The target was a SnoaL-like domain-containing protein from Corynebacterium. Its binding site combined a glutamate-rich strand, a neighboring strand and a helix bearing both hydrophobic and charged side chains.

Target sequence: MTDCQKNPALTSVFRIRDAINSRNLTGLEELFTEDFLDLTDPSGSPRGVEGYMKTLEHFARTLGMHVEEEAIIETPDRIIARVTEHGKGVASIHGEEAAGRPYTIDAVHIFHTRGDLIAAHWGLRNSLDMLVQLGLVEPPRGRK

The binder was a 112-residue nanobody, which started as: EVQLVESGGGLVQAGGSLRLSCVASGIDFSNHRTAWYRQPPGNERDWVATILLDRTDYADSVKGRFTVSRDNAKNTLYLQMNSLEPEDTATYYCWDGFNKIWGQGTLVTVSS

This is the structural model for those sequences.
């Protein structure tokens, strides 16, 4: 009997989640191949590790994001994670915002893998819903 | 229809052990995050333990006493509860994070 769906990069994917949730991204660059590309943003050129690290910093610090994997699908060269992303928008460091607004959204992340390293990322999240929950845009048909 | 059905609850003396089961029907939850929660009488539902693939995590109050496991061939989630205390008295619920569904619960009463 062989578990042909096991992917050696799964630990690296969980380390990204843990790094976001702990607000500590130190050393995370080692998880990615040198030719890594974040393929998520269709409006611009794909970003390398440095750009993706800035995205992860934004998730952790600006969005106060906490990530829970709800399901994992592994193939020999892909890991697909369906996740719940939740948190509160960050108030200023020493000036207290009257409200940090909570959000909870679903997202899917697809990681291309090479051995135990991550070679590419693509993500889809319900960004409009998150911006509405954070109060940064109005709901499409008015909010009640 | 997707359903989760818990069983194995009952009355047990303090210091005793009990094994809860949660059988899923209508889904294969082997790659889902699944969890046990409990609701003590008159209180809110509290997280107990989670399993995703081969990874488990536990609330501090149950670490070392409870073990969550899953038998994928039987589509069943388990909670082995050892060294039970009266404070463990609660209705225990199974949760599937992918479908966001609860079971109906099974009552555990721990007498002193």
């Amino acid at each position: 009997m062989t578990d042909c769906q096991k992917n050696p990069a799964l630990t690296s994917v969980f380390r990204i989640r843990d790094a976001i949730n702990s607000r500590n991204l130190t050393g995370l660059e080692e998880l990615f191949t040198e030719d890594f590309l974040d393929l998520t943003d269709p409006s611009g050129s794909p970003r390398g590790v440095e750009g993706y690290m800035k995205t992860l910093e934004h998730f952790a610090r600006t969005l106060g994001m906490h990530v829970e994997e709800e399901a994992i699908i592994e193939t020999p060269d892909r890991i697909i994670a369906r996740v719940t992303e939740h948190g509160k928008g960050v108030a200023s460091i020493h000036g207290e915002e009257a409200a940090g607004r909570p959000y909870t959204i679903d997202a899917v992340h697809i990681f291309h893998t090479r051995g135990d390293l991550i070679a590419a990322h693509w993500g889809l999240r319900n960004s409009l819903d998150m911006l509405v929950q954070l109060g940064l845009v109005e709901p499409p048909r008015g909010r009640k | 229809e997707v359903q989760l059905v818990e069983s194995g609850g009952g009355l047990v003396q303090a210091g005793g052990s009990l094994r809860l089961s949660c059988v899923a029907s209508g889904i294969d939850f082997s790659n889902h995050r699944t969890a046990w929660y409990r609701q003590p009488p008159g209180n809110e539902r509290d997280w107990v333990a989670t399993i995703l693939l081969d990874r488990t995590d536990y609330a501090d109050s149950v670490k070392g006493r409870f073990t969550v496991s899953r038998d994928n061939a039987k589509n069943t989630l388990y909670l082995q509860m050892n060294s039970l205390e009266p404070e463990d008295t609660a209705t225990y619920y199974c949760w599937d994070g992918f479908n966001k569904i609860w079971g109906q619960g099974t009552l555990v009463t721990v007498s002193s």

Every structure and outcome here was predicted by a model, and none was measured. Residues are numbered sequentially along each chain, without an antibody numbering scheme. Each mutant was built on the best design so far, called the parent sequence.

The first mutant changed Asn31 to Tyr in the binder's CDR1 loop, and the model said the interface held up about as well as before. Asparagine had packed against target Ile72 and hydrogen-bonded to its backbone. Tyrosine leaned on target Ile73 instead, but a bond between the two backbones survived, which may explain the tolerance. The swap was not kept.

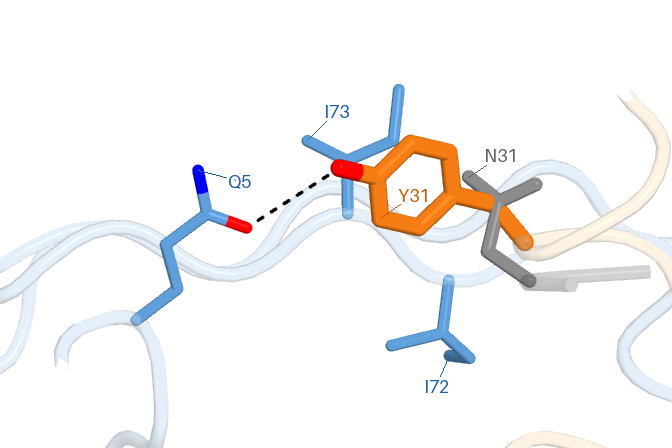
Asn31 to Tyr, with the old side chain in gray, the new one in orange and target Gln5, Ile72 and Ile73 in blue. Only one of the repeated predictions is pictured each time, with dashes for its possible hydrogen bonds; the text goes by what most predictions agree on, which may be fewer bonds.

Changing Leu53 to Pro together with Phe98 to Trp sharply decreased the predicted affinity. In CDR2, Leu53 had touched target Leu10 and Ile72, while in CDR3, Phe98 had lain against target Ala71 and Arg82. The model could not place this mutant reliably. Proline may have distorted its loop, or tryptophan may have been too bulky, but the pair left the cause open.

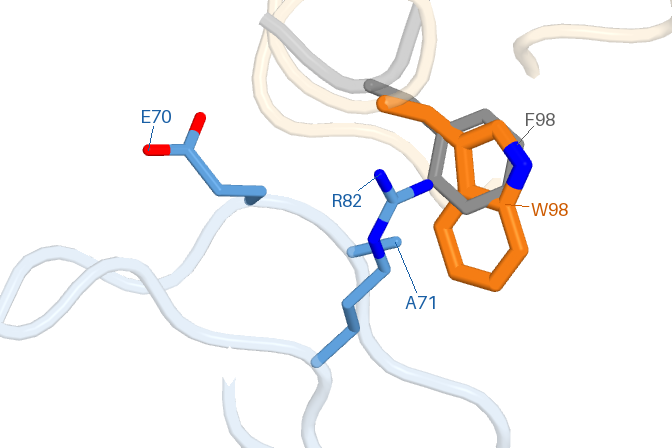
Phe98 to Trp beside target Glu70, Ala71 and Arg82.

The binder with Gly97 to Tyr was expected to bind less avidly than the parent sequence. This CDR3 glycine had only grazed target Glu70, and no dependable binding arrangement emerged with tyrosine. Perhaps the loop lacked room for a ring or needed glycine's flexibility.

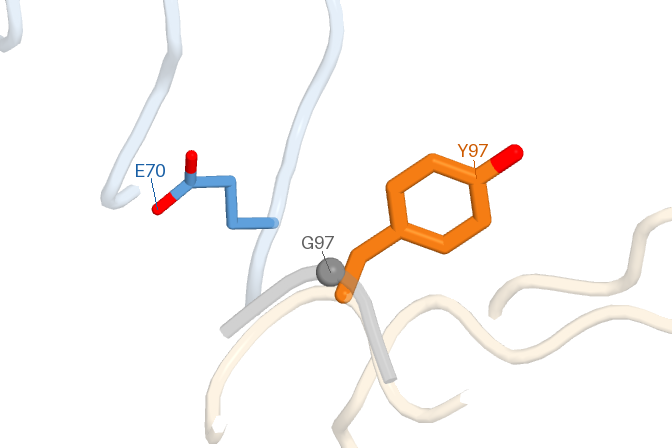
Gly97 to Tyr near target Glu70.

With Arg33 to Pro and Leu52 to Gln, modelled engagement faded badly. In CDR1, Arg33 had formed salt bridges with target Glu68 and Glu70 and paired its backbone with Glu70. In CDR2, Leu52 had packed against target Glu69 and Ile72. Proline lacks both a charge and a backbone hydrogen-bond donor, and glutamine is more polar than leucine, so either could have unsettled a complex the model no longer resolved.

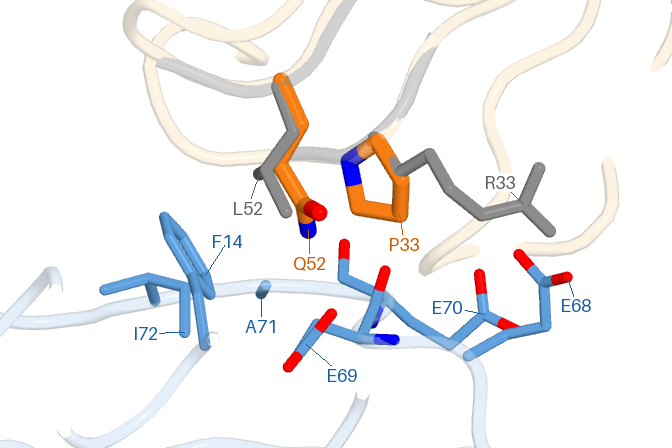
Arg33 to Pro and Leu52 to Gln, overlaid on the parent's pose near target Phe14 and Glu68 through Ile72.

The mutant combining Arg33 to His and Phe98 to Trp seemed, in the model, to bind far less strongly than the parent sequence. Its position on the target was uncertain. Histidine is shorter than arginine and mostly neutral, probably making it a poor substitute between glutamates, although tryptophan could also have disturbed the packing against target Ala71 and Arg82.

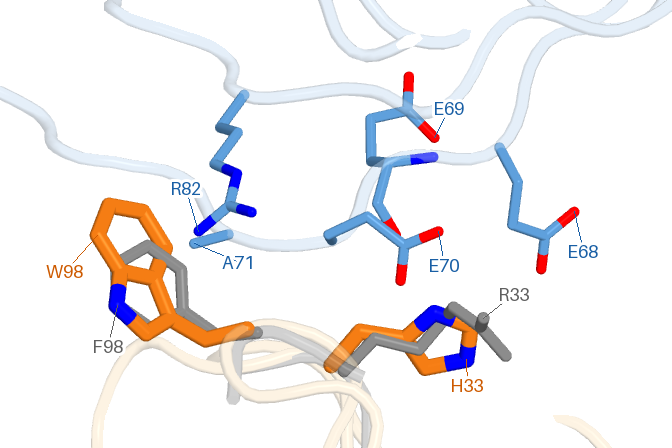
Arg33 to His and Phe98 to Trp with target Glu68 through Ala71 and Arg82.

The model said that Leu53 to Phe left the interface about as strong as before. The ring kept leucine's contacts with target Leu10 and Ile72 and added Phe14, but binder Leu52 lost touch with Ile72. The gain and loss may have cancelled, and the parent sequence stayed unchanged.

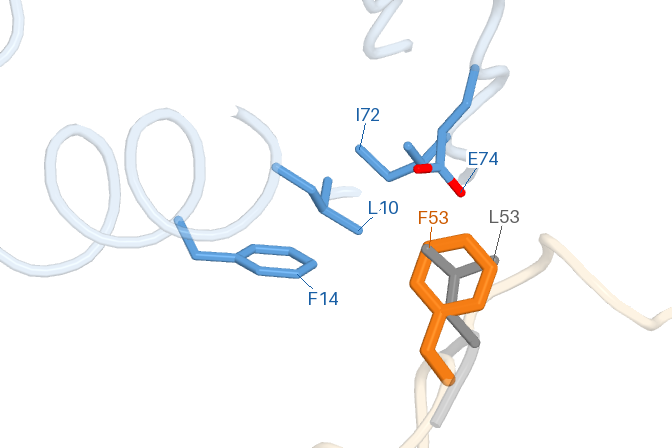
Leu53 to Phe among target Leu10, Phe14, Ile72 and Glu74.

Within CDR3, swapping Gly97 to Leu and Phe98 to Leu lowered the computed affinity. The original pair had brushed target Glu70 and packed against Ala71 and Arg82, whereas the leucines could not be positioned with confidence. This mutant could not show which swap was responsible.

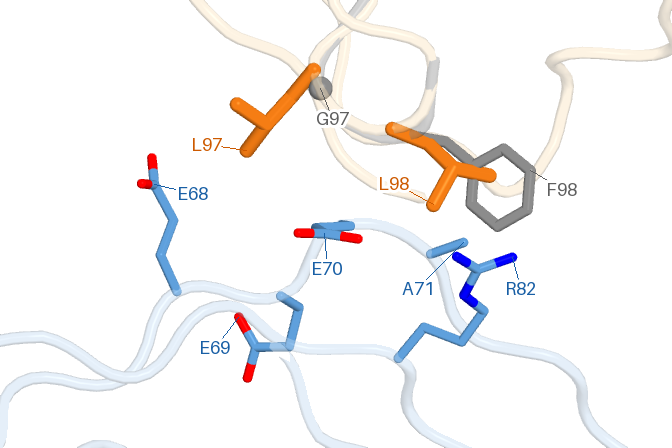
Gly97 to Leu and Phe98 to Leu near target Glu68 through Ala71 and Arg82.

The binder with Asn31 to Phe was predicted to bind about as avidly as the parent sequence. Like tyrosine, phenylalanine preserved the backbone pairing with target Ile72 and moved its packing to Ile73. Binder Leu52 also slipped away from target Glu69. The backbone again appeared to matter more than the side chain, and asparagine stayed.

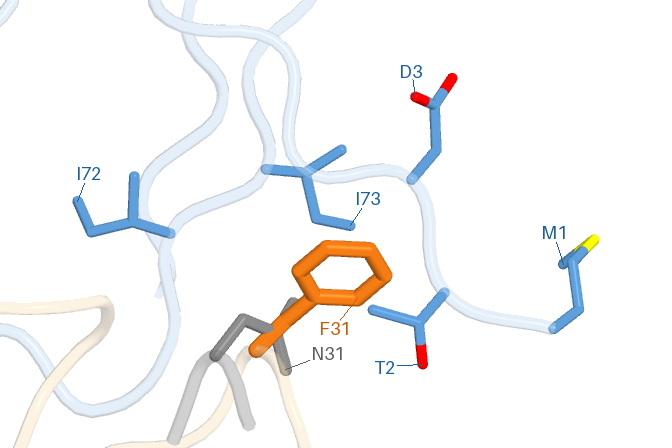
Asn31 to Phe with target Met1, Thr2, Asp3, Ile72 and Ile73.

With Arg33 to Met and Gly97 to Ile, predicted engagement fell steeply. Methionine has much of arginine's reach but cannot form its salt bridges with target Glu68 and Glu70, and isoleucine added bulk where glycine had skimmed the surface. No convincing complex emerged, and both swaps may have contributed.

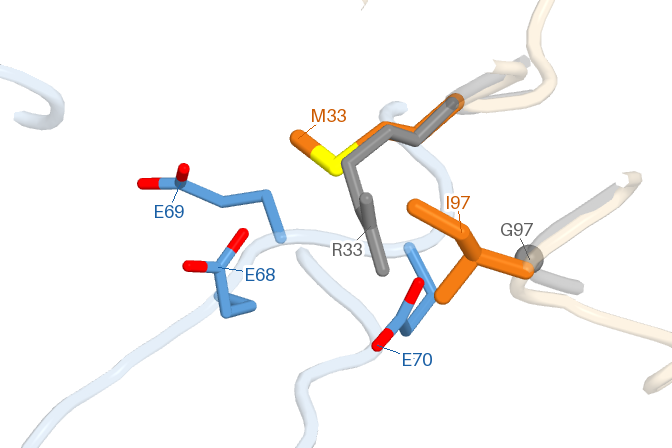
Arg33 to Met and Gly97 to Ile, overlaid on the parent's pose beside target Glu68, Glu69 and Glu70.

The Lys100 to Arg mutant appeared in the model to bind about as strongly as the parent sequence. Both CDR3 side chains formed a salt bridge with target Asp106 while sitting near the positive charge of target Arg82. Arginine added a hydrogen bond to target Thr84 without evident benefit, so lysine was retained.

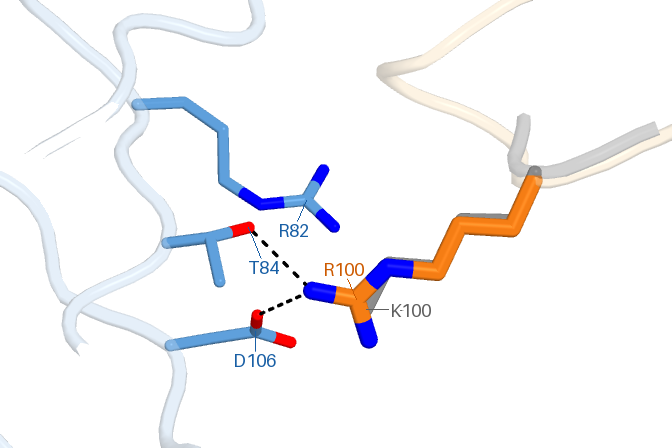
Lys100 to Arg near target Arg82, Thr84 and Asp106.

According to the model, Leu52 to Arg weakened the interface. Leucine had rested against target Glu69 and Ile72, whereas the arginine mutant had no reliable placement. Despite the nearby glutamate, this spot may have needed compact hydrophobic packing more than an opposite charge.

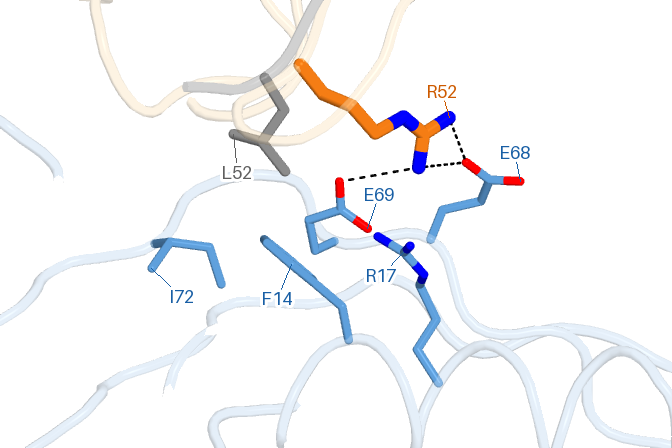
Leu52 to Arg near target Phe14, Arg17, Glu68, Glu69 and Ile72.

On its own, Phe98 to Leu increased the predicted affinity. Leucine kept the packing against target Ala71 and Arg82 and extended it to Glu70, although a backbone hydrogen bond to Arg82 disappeared. The smaller, branched side chain may have fitted this surface better than a ring. The result also pointed to Gly97 to Leu as the harmful half of the earlier double leucine mutant. The Phe98 to Leu design became the parent sequence.

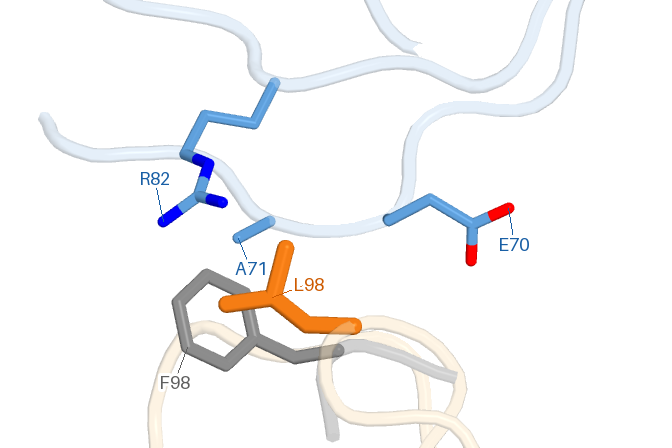
Phe98 to Leu beside target Glu70, Ala71 and Arg82.

The binder with Asp54 to Tyr was expected to bind more avidly than this new parent. The CDR2 aspartate had formed a salt bridge with target Lys6. Tyrosine instead lay against target Leu10 and Phe14 and hydrogen-bonded to Thr11, while binder Arg33 gained packing against target Glu68. Covering the helix's hydrophobic face may have outweighed the lost charge pair. Tyr54 joined Leu98 in the parent sequence.

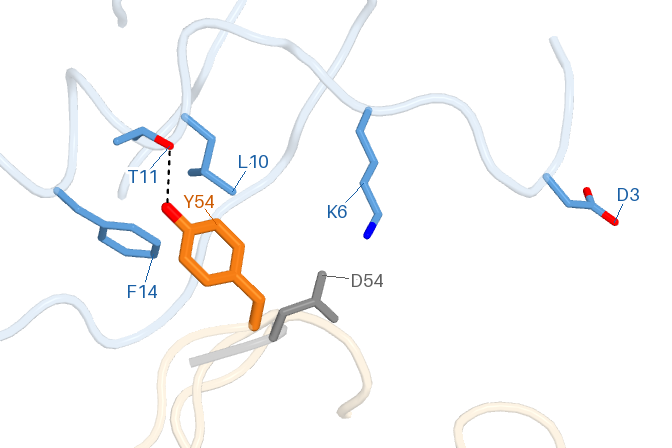
Asp54 to Tyr with target Asp3, Lys6, Leu10, Thr11 and Phe14.

With Asn31 to Tyr and Arg33 to Leu, modelled engagement dropped sharply. The original residues had held the target strand from Glu68 to Ile72, but the mutant's placement was unclear. Since Tyr31 alone had been tolerated in an earlier parent, losing arginine and its salt bridges was the likelier cause.

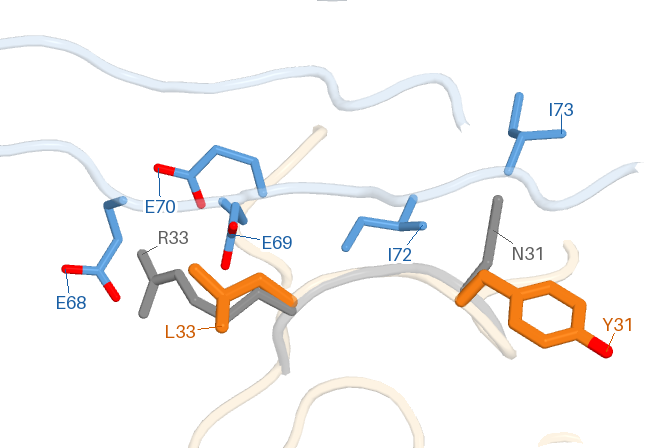
Asn31 to Tyr and Arg33 to Leu, overlaid on the parent's pose near target Glu68, Glu69, Glu70, Ile72 and Ile73.

The Gly97 to Asp mutant was predicted to bind less strongly than the parent sequence. Where glycine had hardly met target Glu70, aspartate brought a second negative charge close, and binder Arg33 lost its salt bridge to that glutamate. Repulsion probably contributed, though the setbacks with uncharged replacements suggested that size or flexibility mattered too.

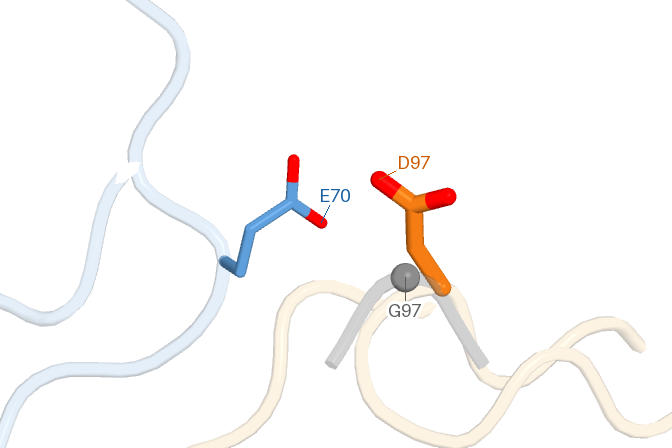
Gly97 to Asp beside target Glu70.

The model said that Tyr54 to Trp weakened the interface. Tryptophan still touched target Phe14 but gave up the Leu10 packing and the hydrogen bond to Thr11. Binder Leu53 also lost target Leu10, and binder Arg33 stopped packing against target Glu68. The larger ring may have disturbed the surrounding fit.

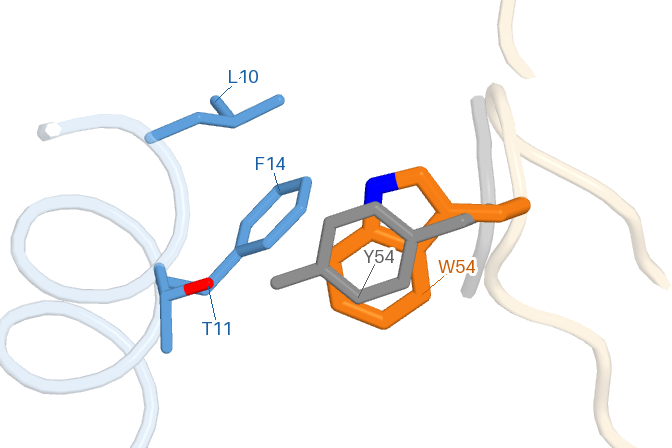
Tyr54 to Trp near target Leu10, Thr11 and Phe14.

Together, Phe29 to Ile and Tyr54 to Arg raised the computed affinity. Arginine traded tyrosine's contacts for packing against target Lys6 and a salt bridge with target Glu74, while binder Arg33 lost its packing against target Glu68. The new charge pair was a plausible reason. Neither side chain at CDR1 position 29 touched the target consistently, but an indirect effect remained possible, so neither swap could take sole credit. Both were kept.

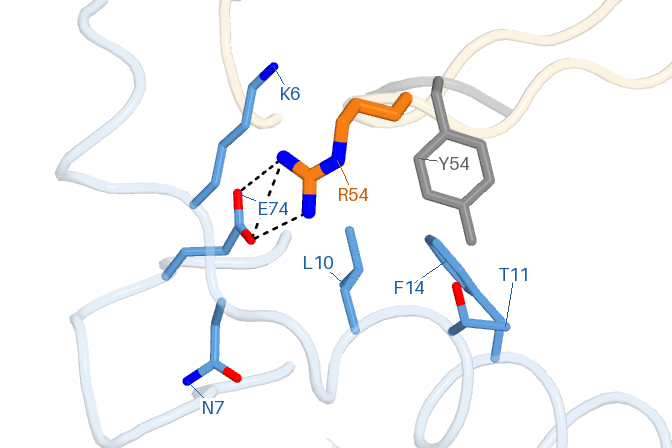
Tyr54 to Arg with target Lys6, Asn7, Leu10, Thr11, Phe14 and Glu74.

That mutant was the best overall, differing from the start by Phe29 to Ile, Asp54 to Arg and Phe98 to Leu. It was predicted to bind far better than the starting design, with moderate confidence in its interface.

Final sequence: EVQLVESGGGLVQAGGSLRLSCVASGIDISNHRTAWYRQPPGNERDWVATILLRRTDYADSVKGRFTVSRDNAKNTLYLQMNSLEPEDTATYYCWDGLNKIWGQGTLVTVSS

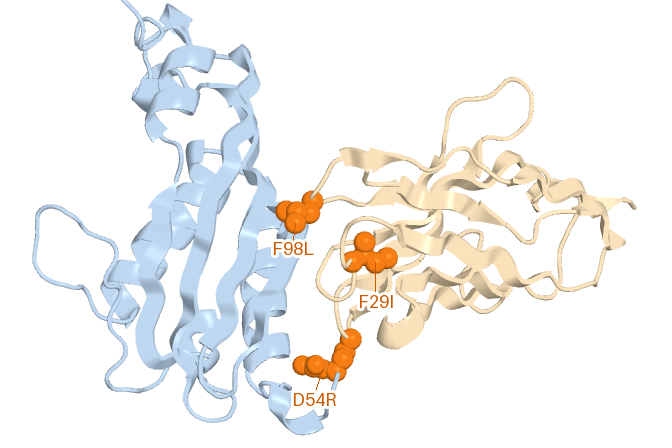
The final complex, with the target in pale blue, the binder in pale orange and the side chains changed from the start as orange spheres.

Against this target, the predictions favored a binder that paired its backbone with the acidic strand at positions 31 and 33, with Arg33 bridging target Glu68 and Glu70. Every mutant replacing that arginine fared far worse, although each carried a second swap. Position 31 accepted asparagine or an aromatic ring, and position 100 accepted lysine or arginine.

Around that anchor, the predictions favored hydrophobic packing: leucine at 52, leucine or phenylalanine at 53, and leucine over phenylalanine at 98. Position 54 did well with tyrosine against the helix, and best with arginine reaching target Glu74, tested only alongside Ile29. Binder Arg55, never varied, met target Phe14 and Asp18 in the final complex. The swaps to avoid were replacements of Arg33 or Gly97, arginine at 52 and tryptophan at 54. Glutamine at 52, proline at 53 and tryptophan at 98 also looked risky, though none was tested alone.